The target is a universal stress protein from Enterococcaceae.

Target sequence: MPNKGSYKNILVAVDGSTASNIAFKEAIYIAKRNNAKLYVAQVINNKLNYLPKESIDILVEDCKNLFQELKDQAKNLDFEDVHSVIEVGSPKEVIATSIPKRENIDLIVLGATGKHFISGALMGSLTYHVAIHAECSVQIVR

Starting nanobody, numbered sequentially along the chain: QVQLVESGGGLVQAGGSLRLSCAASGSLANMLGMGWYRQAPGKQRELVAAITRSGYLSYADSVKGRFTLSRDNAKNTVYLQMNSLKPEDTAVYYCNVLINGNYWGQGTQVTVSS

Predicted starting complex, target first:
């Protein structure tokens, strides 16, 4: 028996990178062991510049396509309690604070950033921020 | 800093073809995709075609079937093949990255004569 109790609501942040894919798979196994809900978050960072609505719509469709692939992977691992969260906003604030408060997240799972280019995501900066500022447990997957 | 270099514009008769290219260089870590916008005189800039980092393609309805967007990942370059050009395609065409910065090229003029 866990000495703290089971996790009930798990969050994983994904951006289509190899690092986030590894984190997603680990999050599935954790969710299975705990009979938890898994929330898969993709955040479109629109903080720095205004983007036309059409550009945001394209990125949202891209996120939906990625989520469908991840849902299929989870089903192949006999796990179906997987929920999509696509948000436009600050990745640091959304992942560390907004989603965890709204969905009562008790574990956040993140990939560690390598030293290589990660297209469209600042996972190292996000991972560091979440590890310091989240009010729930954080697991960093290598 | 991202730099965008557009090329391939020009004057062409209706029914003709042009191929635009846009090469991106610099700090590309936060680039989630590339696209083409166009602006005709007196009109607002509109999306023409875009490709995301994952390869999702989107086209404006007015260009579907005539324009093809492709990407060379090794060169960080997108190409817009424009076929069956019409006078209403006349505009300045701008390359843009989709997220994390307001990086636009200088634009390349496309003029389609009737």
């Amino acid at each position: 028996m866990p000495n703290k109790g089971s996790y009930k609501n798990i969050l994983v942040a994904v951006d289509g990178s190899t690092a986030s894919n590894i984190a997603f798979k680990e999050a599935i196994y954790i969710a299975k062991r705990n009979n938890a809900k898994l929330y898969v978050a993709q955040v479109i960072n629109n903080k720095l510049n205004y983007l036309p609505k059409e550009s945001i719509d394209i990125l949202v469709e891209d996120c939906k396509n990625l989520f469908q692939e991840l849902k299929d992977q989870a089903k192949n691992l006999d796990f179906e309690d997987v929920h999509s969260v696509i948000e436009v906003g600050s990745p640091k604030e959304v992942i560390a604070t907004s989603i965890p408060k709204r969905e009562n997240i008790d574990l956040i799972v993140l990939g560690a950033t390598g030293k290589h280019f990660i297209s469209g995501a600042l996972m190292g900066s996000l991972t560091y921020h979440v590890a310091i500022h989240a009010e729930c447990s954080v697991q960093i997957v290598r | 800093q991202v730099q965008l270099v557009e090329s391939g514009g020009g004057l062409v008769q209706a029914g003709g073809s042009l191929r635009l290219s846009c090469a991106a260089s610099g700090s590309l870590a936060n680039m989630l995709g590339m696209g083409w916008y166009r602006q005709a005189p007196g009109k607002q800039r509109e999306l023409v075609a875009a490709i995301t980092r994952s390869g999702y393609l989107s086209y404006a309805d007015s260009v579907k079937g005539r324009f093809t967007l492709s990407r060379d990942n090794a060169k960080n370059t997108v190409y817009l093949q424009m076929n069956s050009l019409k006078p209403e395609d006349t505009a300045v065409y701008y390359c843009n990255v989709l997220i994390n910065g307001n990086y636009w090229g200088q634009g390349t003029q496309v003029t389609v004569s009737s």

All structures and outcomes here come from computation, and none has been measured by experiment.

Round 1 sets a variant with Y56H and N102T against the starting nanobody, and its predicted binding is weaker. The binder's Tyr56, in CDR2, lies against Ile58, Glu61 and Asp62 on a target helix, while Asn102 in CDR3 has no stable partner. The variant cannot be placed reliably on the target. Histidine's smaller ring may cover the helix less well, though either mutation could be responsible.

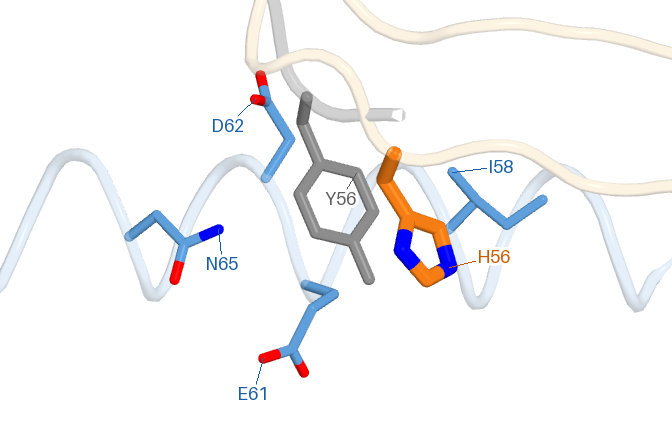
Y56H beside the target's Ile58, Glu61 and Asp62, with the old side chain gray, the new one orange and target residues blue. Only one of the repeated predictions is pictured each time, with dashes for its possible hydrogen bonds; the text counts only contacts that most of the models share.

Round 2 tries S54D in CDR2, and all told, the variant is predicted to bind more weakly. Ser54 hydrogen-bonds to the target's Asp62, and with aspartate there, no dependable complex emerges. A likely reason is that a hydroxyl donor has become a negative charge facing another negative charge.

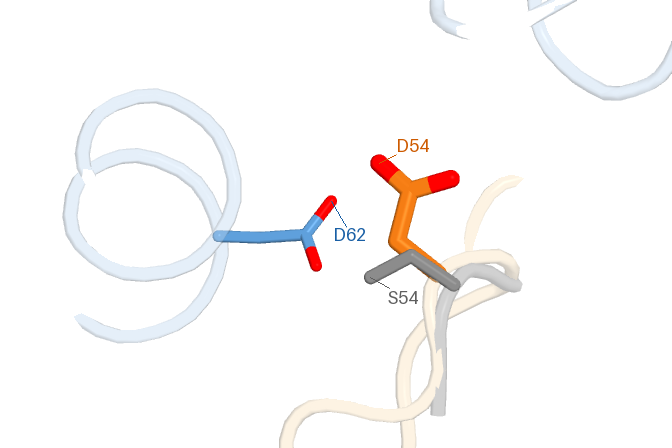
S54D near the target's Asp62, with the variant overlaid on the earlier pose.

Following T52V and S54A in round 3, the binder is expected to hold the target less tightly. Both original CDR2 residues hydrogen-bond to the target's Asp62, and Thr52 also rests against it. Valine and alanine are similar in size to the originals but have no hydroxyls. The binding position becomes uncertain, plausibly because the carboxylate loses its partners.

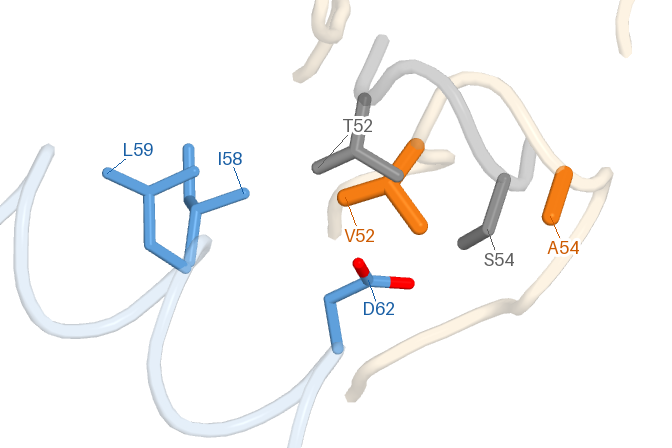
T52V and S54A with the target's Ile58, Leu59 and Asp62.

When L32D and L98S are introduced in round 4, the modelled complex is weaker. Leu32 in CDR1 sits against the target's Leu59, and Leu98 in CDR3 grazes Leu51, Ser55 and Leu59. The variant finds no clear seat, perhaps because small polar residues make poor cover for these greasy side chains.

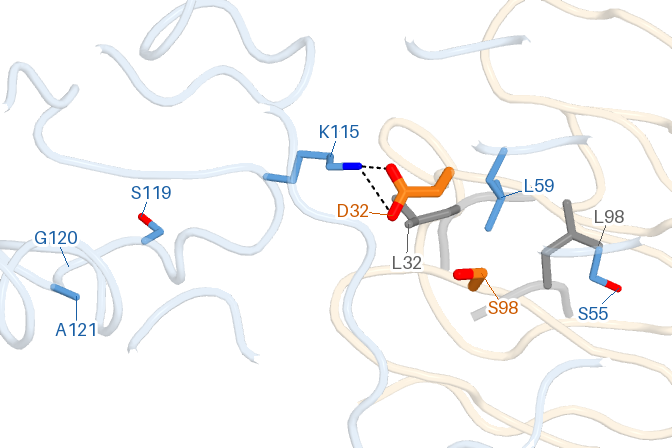
L32D and L98S near the target's Ser55 and Leu59.

Round 5 brings L98K and N102Y, and the prediction is a looser fit than the starting design's. Lysine puts a charge where Leu98 brushed the target's leucines, and tyrosine adds bulk where Asn102 had no lasting contact. The pose is unreliable. Burying a charge could be costly, but the effects cannot be separated.

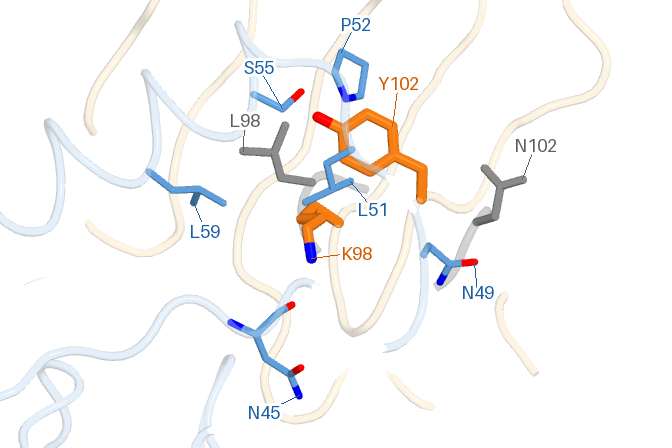
N102Y and L98K overlaid on the earlier pose, near the target's Asn49, Leu51, Ser55 and Leu59.

If you make G101R in CDR3, as round 6 does, predicted binding goes down. Gly101 has no consistent contact to lose, yet the variant's placement becomes doubtful. The contacts don't explain this, although glycine can adopt backbone angles that other residues find difficult.

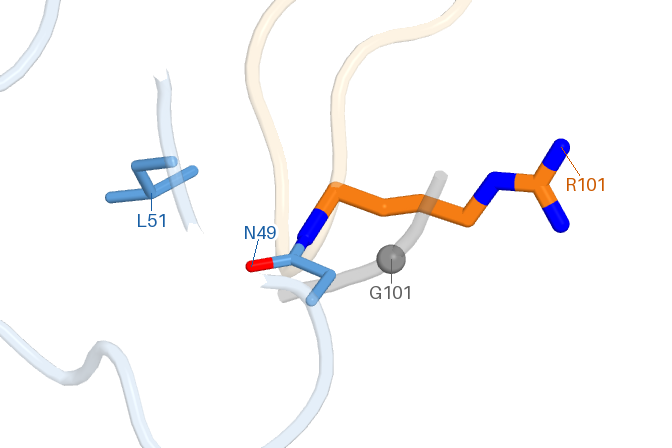
G101R near the target's Asn49 and Leu51.

In round 7, G101Q is compared with the starting design, and its computed binding is inferior. Again a glycine with no regular partner is replaced, and again no trustworthy complex forms. Glutamine is neutral, so charge alone is unlikely to be the trouble here.

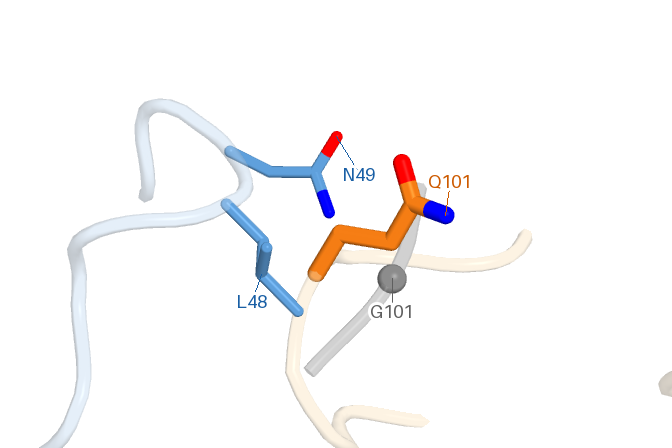
G101Q overlaid on the earlier pose, beside the target's Leu48 and Asn49.

Round 8 pairs Y56T with N102L, and overall the variant is predicted to bind more weakly. Threonine is probably too short to span the target's Ile58, Glu61 and Asp62 as Tyr56 does, and the pose is unresolved. That agrees with round 1, but both rounds also change the otherwise unengaged Asn102.

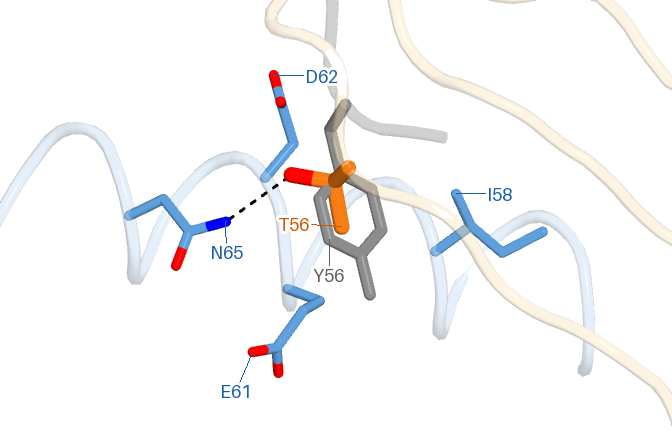
Y56T with the target's Ile58, Glu61 and Asp62.

After N102P in round 9, the binder is predicted to bind far more strongly. Where Asn102 had no firm contact, proline rests against the target's Tyr50. The pose shifts too, bringing the binder's Leu98 against the target's Ser55, and its Asn100 against Asn45 and Asn46. Proline rings sit well on aromatic rings, and the restricted backbone may hold CDR3 in a useful shape. This variant becomes the current lead.

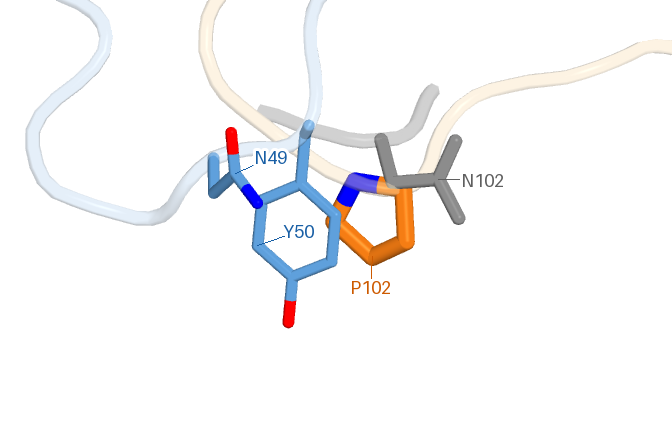
N102P beside the target's Asn49 and Tyr50.

With L32V and P102L introduced in round 10, the modelled complex is much weaker than the current lead's. Valine shortens the side chain that meets the target's Leu59, and leucine replaces the ring on Tyr50. The variant has no convincing pose. Both replacements are hydrophobic, which suggests that shape matters at one or both sites.

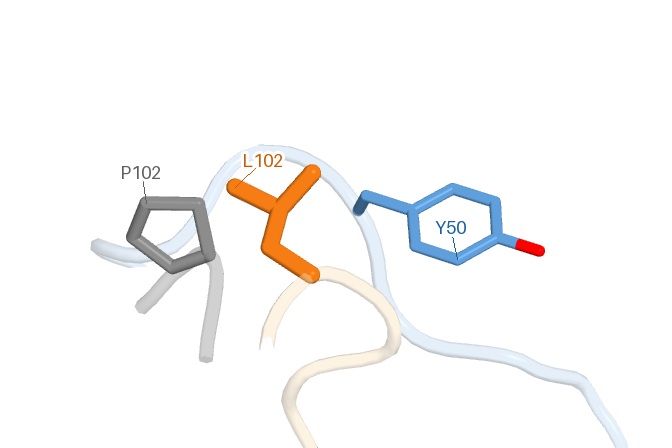
P102L next to the target's Tyr50.

Round 11 combines R53G and N100G, for a predicted fit far looser than the current lead's. Arg53 in CDR2 sits near a like charge, the target's Lys115, while Gly53 makes no lasting contact. Asn100 hydrogen-bonds to the target's Asn45 and the backbone of Asn49 and Tyr50, and nestles against Asn45, Asn46 and Leu48. Gly100 only skims Leu48 and Leu51. Any relief from repulsion seems to be outweighed.

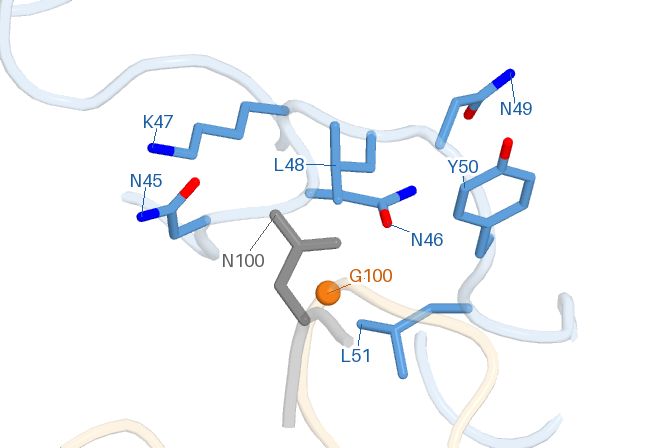
N100G against the target loop from Asn45 to Leu51.

Make N100G alone, as in round 12, and expected binding falls. The hydrogen bonds to the target loop vanish, leaving glancing contact with Leu48 and Tyr50. The binder's Tyr37 also comes off the target's Pro52, and Leu98 comes off Ser55 and Leu59, so Asn100 appears to steady the wider interface. The drop is smaller than in round 11, suggesting that R53G carried its own cost.

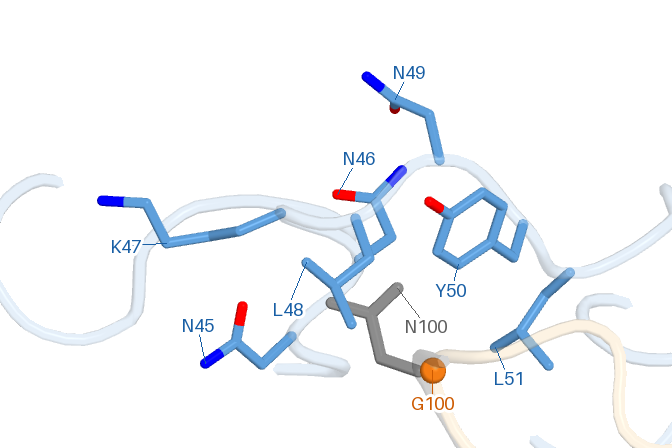
N100G alone, with the target's Asn45, Leu48, Asn49 and Tyr50.

Round 13 sets T52N against the current lead, and its predicted binding is far poorer. Thr52 both touches and hydrogen-bonds to the target's Asp62, whereas the asparagine variant cannot be positioned with confidence. Asparagine can also donate hydrogen bonds, so threonine's compact, branched shape and the placement of its hydroxyl probably count.

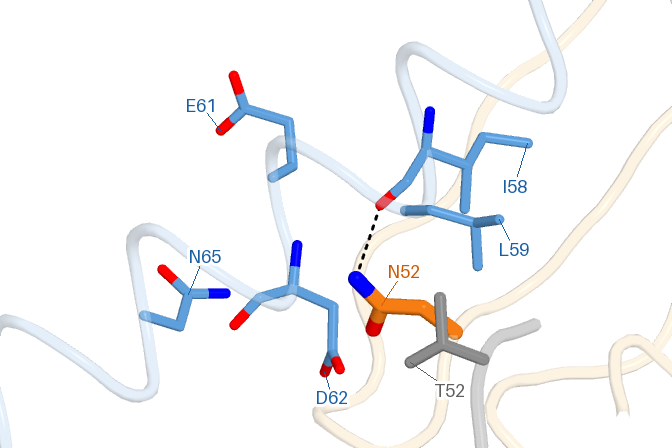
T52N near the target's Ile58, Leu59 and Asp62.

Round 14 makes N30D and N100D, and on balance the variant is predicted to bind more strongly. In CDR1, Asn30 touches and hydrogen-bonds to the target's His116, but Asp30 has no persistent contact. Asp100 stays against the target's Asn45 without the hydrogen bonds Asn100 made. These contacts don't account for the gain. Added negative charge might suit the target's Lys47 or Lys115, but neither mutation is tested alone. Both join the current lead.

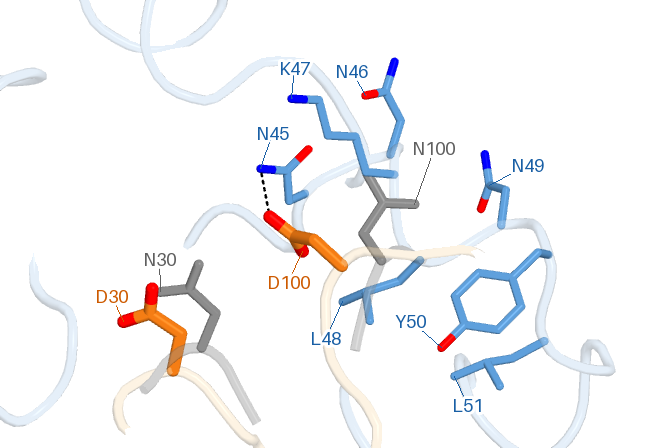
N100D and N30D, shown with the target loop from Asn45 to Leu51.

Following G101K in round 15, the binder is expected to bind much more weakly. Gly101 now lightly brushes the target's Tyr50. Lysine makes fuller contact with it, but the binder's framework Trp104 loses its hold on the target's Pro52. As with arginine and glutamine, a long side chain here may disturb how CDR3 sits.

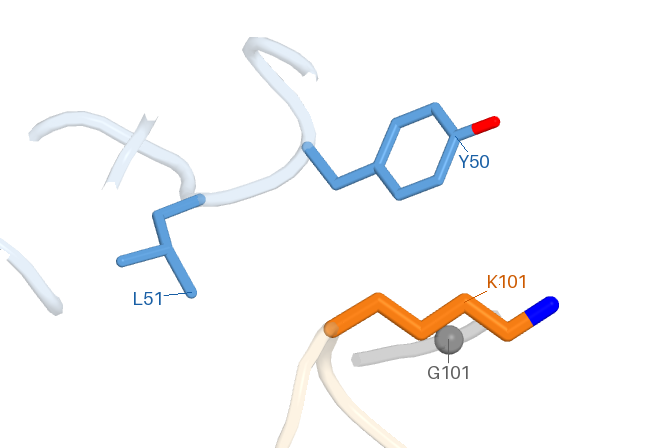
G101K near the target's Tyr50 and Leu51, with the earlier binder overlaid on the new pose.

When S58L and N96Y go in for round 16, the computed complex is far weaker. The binder's Ser58 in CDR2 already meets the target's Ile58, while Asn96 in CDR3 has no regular contact. Both replacements are larger, and no reliable arrangement appears. Crowding at either site is a possible cause.

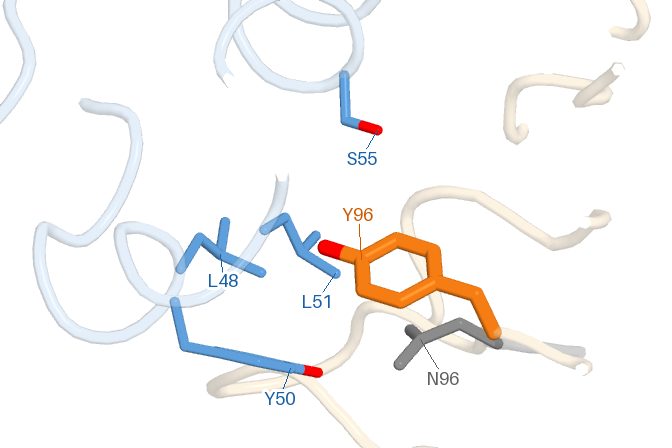
N96Y overlaid on the earlier pose, near the target's Leu48, Tyr50, Leu51 and Ser55.

Round 17 brings R53Q and L98W, and the prediction is a tighter fit than the current lead's. Arg53 presses against the target's similarly charged Lys115, which neutral Gln53 only grazes. Leu98 rests on the target's Leu59, while Trp98 covers Ser55, Ile58 and Leu59 and hydrogen-bonds to Ser55. An indole offers both a broad nonpolar face and an NH donor, a good match for this patch. Wider coverage and reduced repulsion may each contribute, and both mutations are kept.

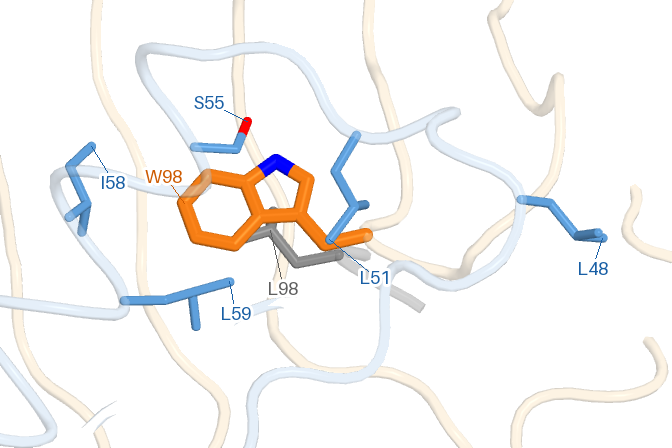
L98W with the target's Ser55, Ile58 and Leu59.

If you make S54T and Y56I, as round 18 does, predicted binding drops sharply. Threonine keeps a hydroxyl but adds a methyl where Ser54 bonds to the target's Asp62. Isoleucine removes the flat ring lying across Ile58, Glu61 and Asp62. The pose becomes uncertain, and either branched side chain might fit this helix poorly.

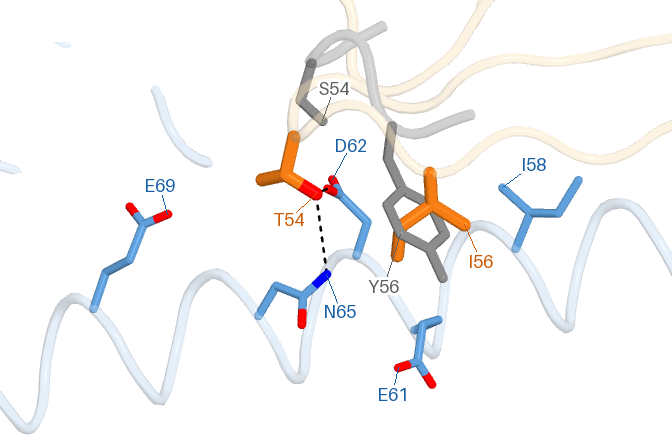
Y56I and S54T near the target's Ile58, Glu61 and Asp62.

The best design overall comes from round 17 and carries N30D, R53Q, L98W, N100D and N102P. It is predicted to bind far better than the starting nanobody, with a confidently modelled interface.

Its sequence: QVQLVESGGGLVQAGGSLRLSCAASGSLADMLGMGWYRQAPGKQRELVAAITQSGYLSYADSVKGRFTLSRDNAKNTVYLQMNSLKPEDTAVYYCNVWIDGPYWGQGTQVTVSS

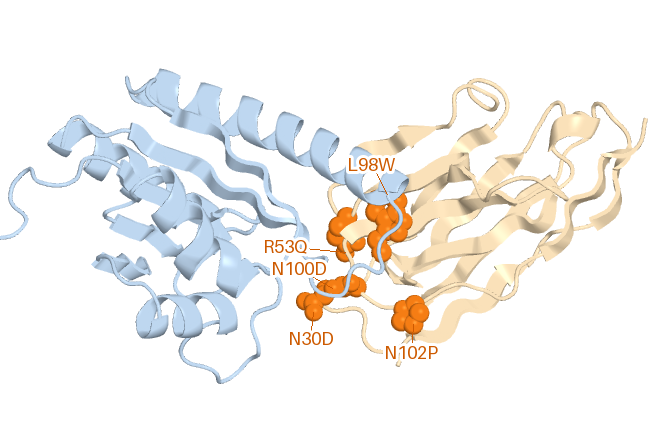
The whole final complex, with the target pale blue, the binder pale orange and side chains that differ from the start as orange spheres.

On the target's helix, the predictions favor small hydroxyl donors facing Asp62, supplied by the binder's Thr52 and Ser54, with Tyr56 lying flat alongside. The target's Ile58 and Leu59 suit nonpolar cover from Leu32, framework Leu47 and Trp98, while the binder's Ser58 stays small. Tyr37 and Trp98 hydrogen-bond to the target's Ser55, and Tyr37 and Trp104 rest on its Pro52.

At the neighboring target loop, the predictions favor proline at binder position 102 against Tyr50, the clearest gain from a single mutation, along with glycine at 101 and asparagine or aspartate at 100. In the final model, Asp100 touches the target's Asn46 and Leu48 and hydrogen-bonds to the backbone from Lys47 to Tyr50. Farther away, the binder's Ala29 meets the target's His116 and bonds to it through the backbone.

The predictions argue against a negative charge at binder position 54, asparagine at 52, glycine at 100 and long side chains at 101. With less certainty, since these mutations come in pairs, they also discourage replacing Tyr56 or Leu32, putting serine or lysine at 98, and adding bulk at 58 or 96.